Side-chain edits to a minibinder for an Advenella RloB domain-containing protein

The target is an RloB domain-containing protein from Advenella.

Target sequence: MGKKIQQRKTLLVVGEGETECAFLTYLKRVYRQGKNTVKVTVKNAHGKGPEHVFDHAQRCCRTADYDKVAVVMDTDIPWPQELVTQAKQQGVVLIGNKPCVEGLFLELLSKPVPVLSAACKTKIKQVLKKKNFLNPEDYGNWCTKVLLEDPKFNEQPLGNLIKLYQGR

Starting binder sequence: QELSDEERAQAAAEADIAAALSRVDDPRLKALKEKGPNLTLTDLDAAEDAVYPGPPPEVDEALDKLEEIIERNQ

Folding the sequences together gives this model.
């Protein structure tokens, strides 16, 4: 009787929308390590603000026990203090993208990050000459492991997220 | 030059995928069985999202084997 699966590390990551979840799925591929791979489950909350994303993660946790839980959200909408407090109490890691995930993509490419999310979305499409970022298979051409592991992300949201994917 | 190298590799991959899934009767893997030789990492990601945490050992082993097969044939 094999119980090996019960010892495999698991991570739930809930993204706010399709672009976040495509990126989160791409990270699963970058950080696969065979038998030592953290098994990451990516769920899409389909946006509606930080409280909805957090509630979605809580619902997922009622039906399954993950070793670690993270939510990945934009910061262009302020996070209520009670949400932050509850996340800490429940051990849910909050990963914020400033102002949005497209801002993170620009930062990965060492481009200036506009203050507004809409400007980030426009600029990243122009920079990468892509219409969207919905397919995880399209990230490998630009979002390399070297960029992801740039020391500028140490103790930043991306670096903390990557540690979770690595089981650290 | 009987069968092309590509035809032999595809047939071997199809057999390996069928064998990996043959001992697993989990409805969450139905889509993988239907894909057969067209199975991709995207399909595998979706199945993993559905079964973890805590799948039966035979499901975990099948998914690991499928990953090896897909990566070998990319």
């Amino acid at each position: 009787m094999g119980k090996k699966i019960q010892q495999r590390k698991t991570l739930l990551v809930v993204g706010e929308g399709e672009t976040e979840c495509a990126f989160l799925t791409y990270l699963k591929r970058v950080y696969r390590q065979g038998k030592n791979t953290v098994k990451v489950t990516v769920k899409n909350a389909h946006g509606k603000g930080p409280e909805h994303v957090f509630d979605h993660a809580q619902r997922c946790c009622r039906t399954a026990d993950y070793d670690k839980v993270a939510v990945v959200m934009d910061t262009d909408i302020p996070w209520p203090q009670e949400l932050v407090t509850q996340a800490k109490q429940q051990g849910v890691v909050l990963i914020g993208n400033k102002p949005c995930v497209e801002g993170l993509f620009l930062e990965l490419l060492s481009k200036p990050v506009p203050v507004l999310s809409a400007a980030c979305k426009t600029k990243i499409k122009q920079v990468l000459k892509k219409k969207n970022f919905l397919n995880p298979e399209d990230y490998g051409n630009w979002c390399t492991k070297v960029l992801l592991e740039d020391p500028k992300f140490n103790e930043q949201p991306l670096g903390n997220l990557i540690k979770l994917y690595q089981g650290r | 030059q009987e069968l092309s190298d590509e035809e032999r590799a595809q047939a071997a991959a199809e057999a390996d995928i069928a064998a990996a899934l043959s001992r697993v009767d989990d409805p969450r893997l139905k889509a993988l069985k239907e894909k057969g030789p067209n199975l991709t990492l995207t399909d595998l990601d979706a199945a993993e999202d559905a079964v973890y945490p805590g799948p039966p050992p035979e499901v975990d082993e099948a998914l690991d084997k499928l990953e090896e097969i897909i990566e070998r044939n990319q």

All structures and changes in binding described here are computed from modelled interfaces, and none is measured.

The first design carries Glu48Ser, in helix 3 of the binder, and is expected to be a weaker binder than the starting sequence, which serves as the initial template. Glu48 forms salt bridges with the target's Lys28, Arg32 and Lys39, whereas the serine variant cannot be placed on the target with confidence. Serine is short and neutral, so it probably offers little to this cluster of positive charges. The edit is dropped.

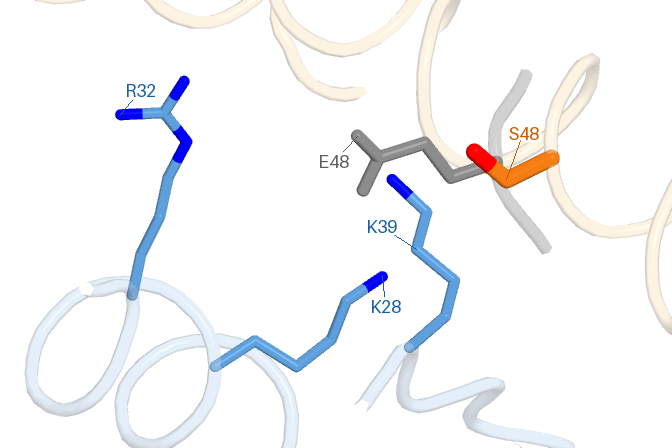
Glu48Ser is shown with target Lys28, Arg32 and Lys39, with the old side chain in gray, the new one in orange and the target's residues in blue. The close-ups each come from a single predicted structure, whose polar contacts are dashed; only those that persist from model to model count as bonds in the text.

With Glu48Gln at the same position, predicted binding is reduced. Again no reliable bound arrangement emerges. Glutamine has nearly the size and shape of glutamate and can form hydrogen bonds, but it has no charge. Together, the serine and glutamine results suggest that the target's basic cluster needs the carboxylate itself, and the template keeps Glu48.

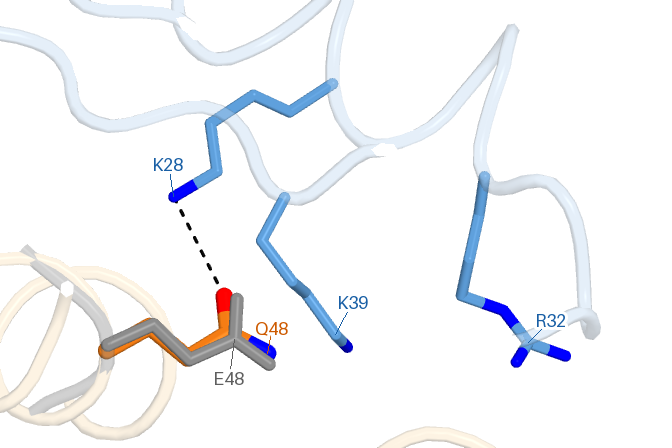
Glu48Gln is shown with target Lys28, Arg32 and Lys39.

Glu71Leu, in helix 4, is expected to give a stronger binder. The original glutamate only grazes the target's Arg32, and the leucine has no persistent contact with the target. Elsewhere, the binder's Leu41 now packs against target Arg29. The benefit may therefore be indirect, perhaps because leucine, which favors helices, steadies the binder's fold. This design becomes the template.

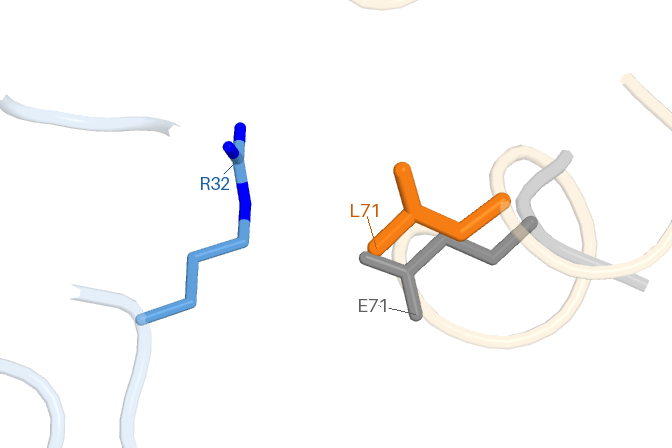
Glu71Leu is shown with target Arg32.

Asp60Glu, also in helix 4, reduces predicted binding. Both the aspartate and the glutamate form a salt bridge with the target's Arg8, so the contacts do not explain the difference. The longer, more flexible side chain may simply be a poorer fit. Asp60 is retained.

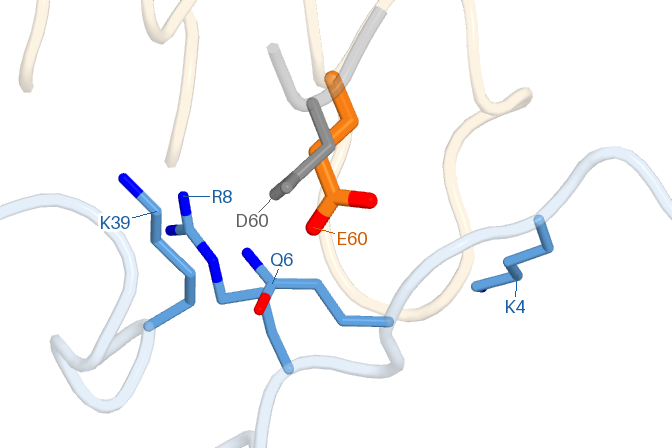
Asp60Glu is shown with target Lys4, Gln6, Arg8 and Lys39.

The design with Leu41Glu, in helix 3, is expected to be a much weaker binder. Leu41 lies against the target's Arg29, and with glutamate in its place the position of the binder becomes uncertain. An acid beside an arginine might seem a natural match, but arginine also has a hydrocarbon stem and a flat guanidinium face that nonpolar groups can cover. This site appears to favor that kind of packing, and the edit is discarded.

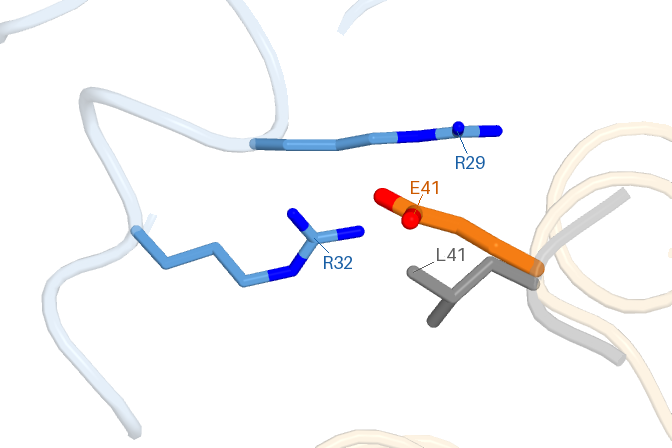
Leu41Glu is shown with target Arg29 and Arg32, with the variant overlaid on the template's pose.

For Tyr52His, in the loop after helix 3, predicted binding is sharply reduced. The tyrosine packs against the target's Arg8 and Lys39, while the histidine variant yields no dependable model of the complex. Histidine's smaller, more polar ring is probably less able to cover these long side chains or to interact favorably with their positive charges. Tyr52 stays.

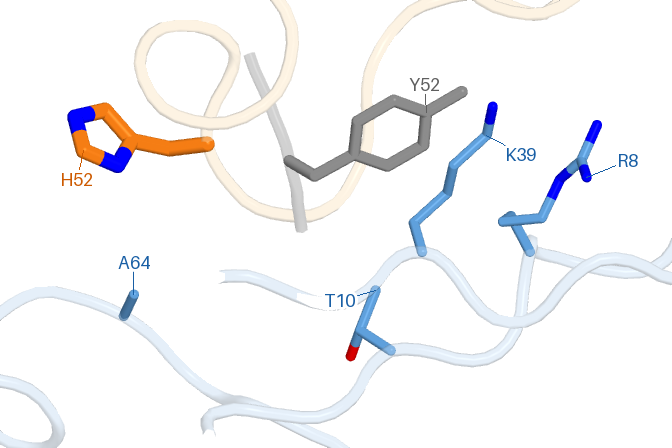
Tyr52His is shown with target Arg8, Thr10, Lys39 and Ala64, with the variant overlaid on the template's pose.

Lys33Trp, in helix 2, is expected to make a far weaker binder. Lys33 has no lasting contact with the target, yet the variant no longer settles into a well-defined bound position. No direct interaction accounts for this, although a bulky ring could disturb the packing of the binder's own helices. The template is unchanged.

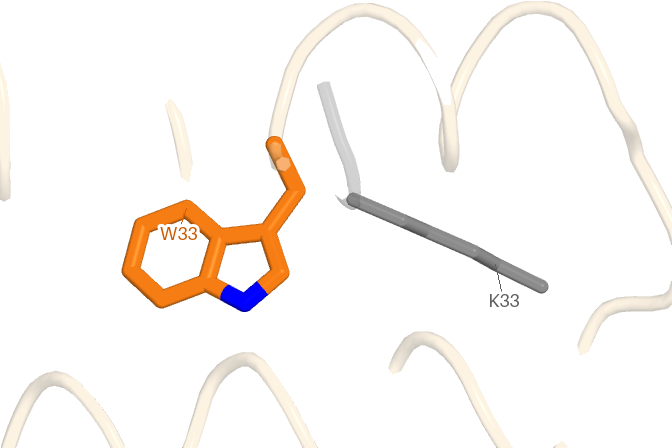
Lys33Trp is shown with the variant overlaid on the template's pose and no target residue near enough to draw.

Predicted binding is improved by Asp45Phe, in helix 3. The aspartate forms salt bridges with the target's Lys28 and Arg29. Phenylalanine gives these up and instead packs against both residues, as well as target Thr25 and Arg32, while the binder's Thr42 gains packing against target Glu137. A broad ring can shield the stems of lysine and arginine from water and may form cation–π interactions with their tips. Here that seems to be worth more than the charge pairs it replaces, and Phe45 enters the template alongside Leu71.

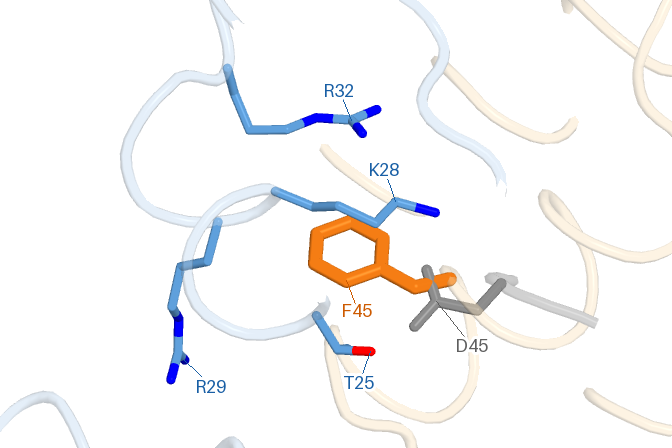
Asp45Phe is shown with target Thr25, Lys28, Arg29 and Arg32.

Ala19Arg, in helix 1, leaves predicted binding essentially unchanged. Neither side chain makes steady contact with the target, which is probably why a large change in size and charge matters so little. The edit is not carried forward.

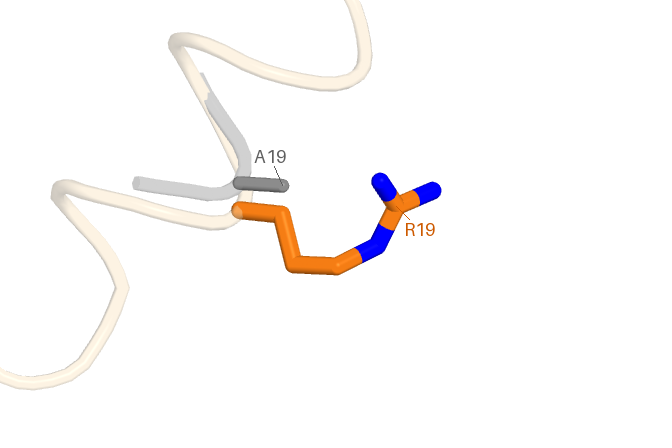
Ala19Arg is shown with no target residue near enough to draw.

With Asp64Thr, in helix 4, the design is expected to be a much weaker binder. Asp64 forms salt bridges with the target's Arg8 and Lys39, and threonine maintains no contact in their place. The binder also loses the packing of its Glu48 on target Lys39 and of its Tyr52 on target Thr10, although its Asp49 gains a backbone hydrogen bond with target Lys43. The lost charge pairing is a likely cause, and threonine's branched side chain is also poorly suited to a helix. The template keeps Asp64.

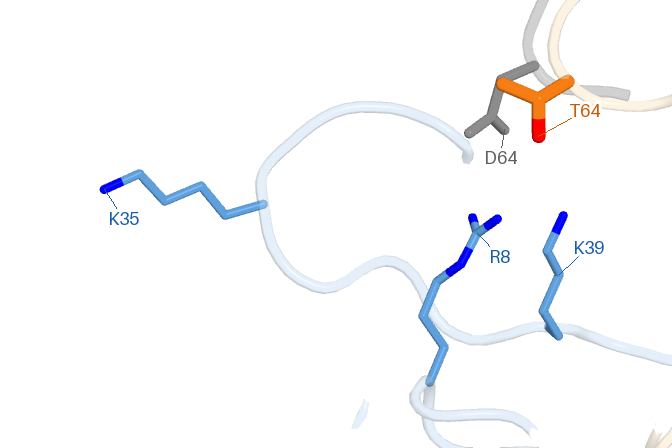
Asp64Thr is shown with target Arg8, Lys35 and Lys39.

Asp49His, in helix 3, greatly reduces predicted binding. Asp49 forms a salt bridge with the target's Lys28, packs against its Thr41 and hydrogen-bonds to the backbone of its Val42. The histidine variant binds in a different modelled orientation, with the new ring packing against and hydrogen-bonding to target Gln7. The shift suggests that the small carboxylate helps fix the binder against the target's strand, a role that a larger, mostly neutral ring cannot fill. The edit is set aside.

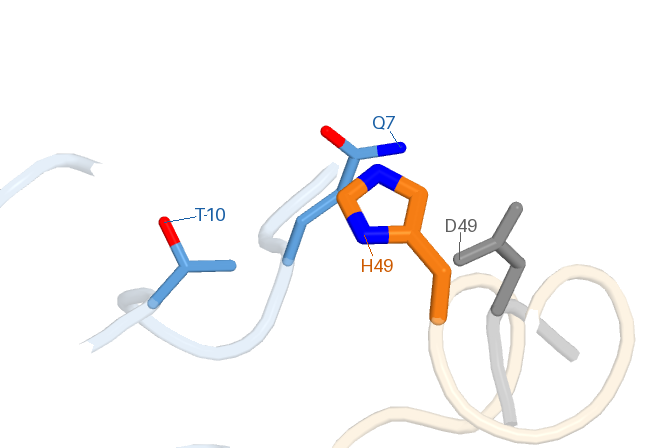
Asp49His is shown with target Gln7 and Thr10, with the template binder overlaid on the variant's pose.

The design with Leu41Trp is expected to be a stronger binder. Where leucine packs against the target's Arg29 alone, tryptophan extends to its Arg32 as well. The improvement comes despite the loss of binder Glu48's packing on target Lys39 and of the salt bridges from binder Asp60 to target Arg8 and from binder Asp64 to target Lys39. Taken with the glutamate result at this position, it suggests that these arginines are better served here by a broad, largely nonpolar surface than by an opposite charge. Trp41 joins Phe45 and Leu71 in the template.

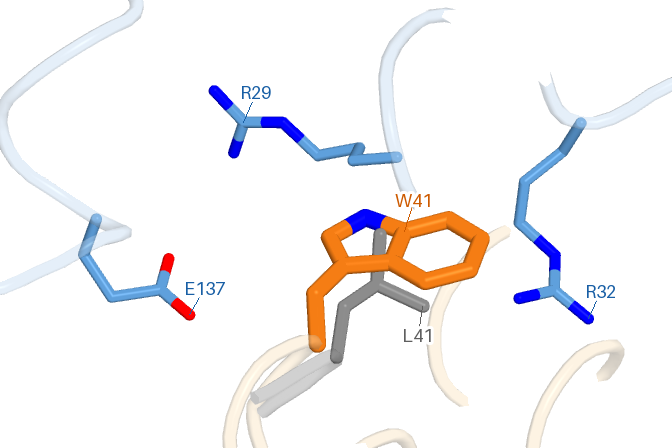
Leu41Trp is shown with target Arg29, Arg32 and Glu137.

Predicted binding is strongly reduced with Asp60Gln. In the current template, Asp60 forms a salt bridge with the target's Lys39, which the neutral glutamine only brushes. Glutamate, tried on an earlier template, keeps the charge but adds length and is also unfavorable, so this position seems to need a side chain that is both short and acidic. Asp60 remains.

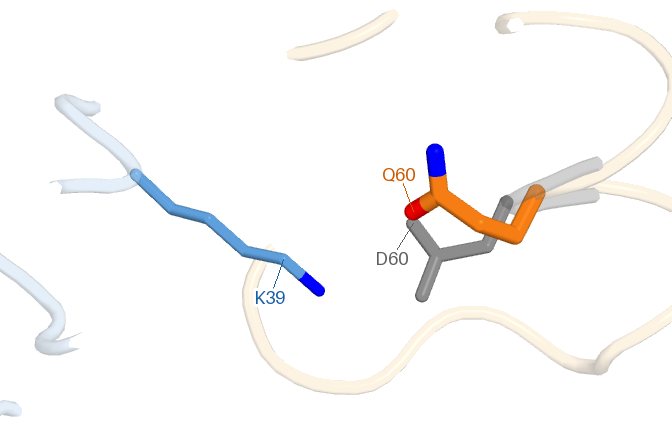
Asp60Gln is shown with target Lys39.

For Ala46Glu, in helix 3, predicted binding is about the same. Neither residue engages the target consistently. The binder regains Glu48's packing on target Lys39 and Asp60's salt bridge with target Arg8, but loses the packing of its Pro53 on target Thr10 and of its Glu67 on target Arg32. These shifts may offset one another, and the template keeps Ala46.

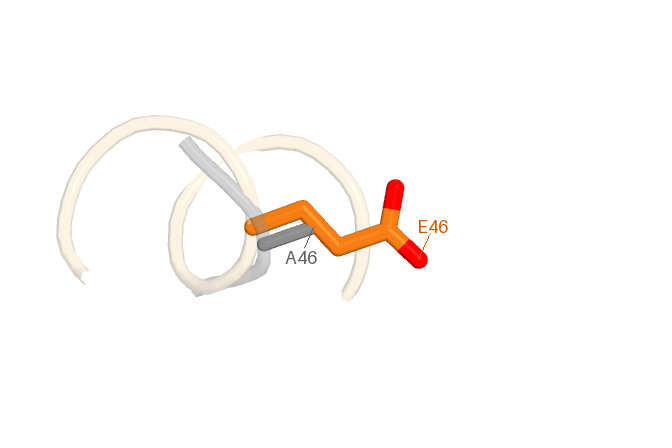
Ala46Glu is shown with no target residue near enough to draw.

Asp49Phe is expected to give a far weaker binder. In this template, Asp49 pairs with the target's Lys28, packs against its Thr41 and Val42, and makes hydrogen bonds involving the backbone at target Val42 and Lys43. With phenylalanine, no convincing complex is predicted. As with histidine, the ring probably crowds the strand, and it cannot reproduce the carboxylate's polar interactions. The edit is not kept.

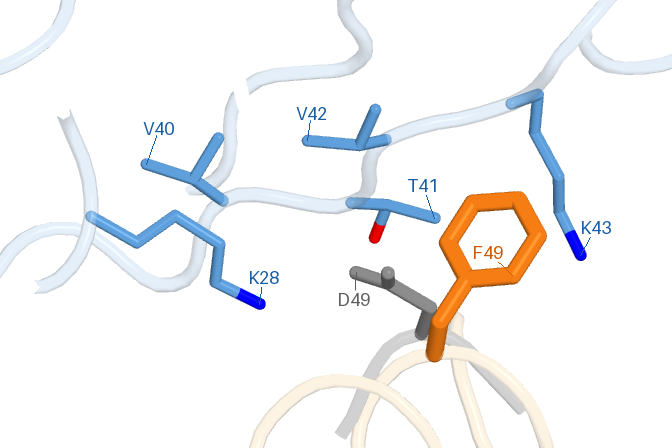
Asp49Phe is shown with target Lys28, Val40, Thr41, Val42 and Lys43, with the variant overlaid on the template's pose.

The best design overall combines Leu41Trp, Asp45Phe and Glu71Leu. It is expected to be a much stronger binder than the starting sequence, and its interface is modelled with confidence.

Final binder sequence: QELSDEERAQAAAEADIAAALSRVDDPRLKALKEKGPNLTWTDLFAAEDAVYPGPPPEVDEALDKLEEIILRNQ

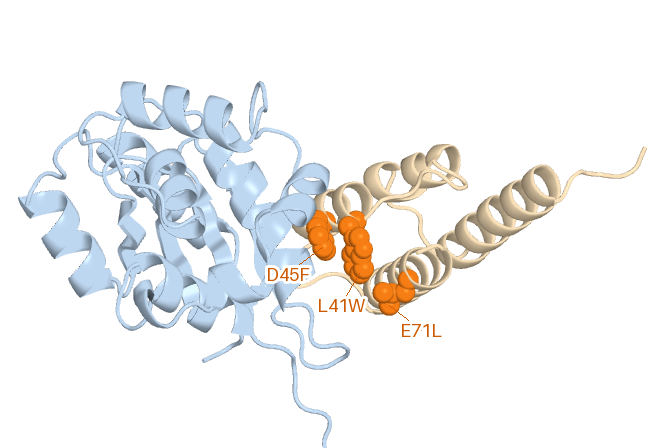
The whole final complex is shown with the target in pale blue, the binder in pale orange and the side chains that differ from the start as orange spheres.

The predictions favor a binder that meets this basic surface with aromatic rings and carboxylates, each in particular places. At binder positions 41 and 45, large aromatic side chains cover the target's helical patch of Thr25, Lys28, Arg29 and Arg32. Nearby, the binder needs an acid at position 48 for target Lys28 and Arg32, and aspartate at position 49 for target Lys28 and the strand around Val42. Binder Tyr52 is preferred over histidine against target Lys39, and aspartate is favored at positions 60 and 64, near target Arg8 and Lys39, although Asp64 is not among the final design's steady contacts. Binder Thr42 meets target Glu137, Pro53 rests on target Thr10, Ala64 and Tyr66, and Glu67 pairs with target Arg32, but these positions are untested.

The predictions argue against neutral replacements for the binder's acids at positions 48, 49, 60 and 64, against lengthening Asp60, and against an acid at position 41. Aromatic bulk is not a general remedy, since it is unfavorable at position 49 and at position 33, away from the interface. Positions without steady target contact still deserve attention: the edits at binder positions 19 and 46 are neutral, whereas leucine at position 71 improves predicted binding.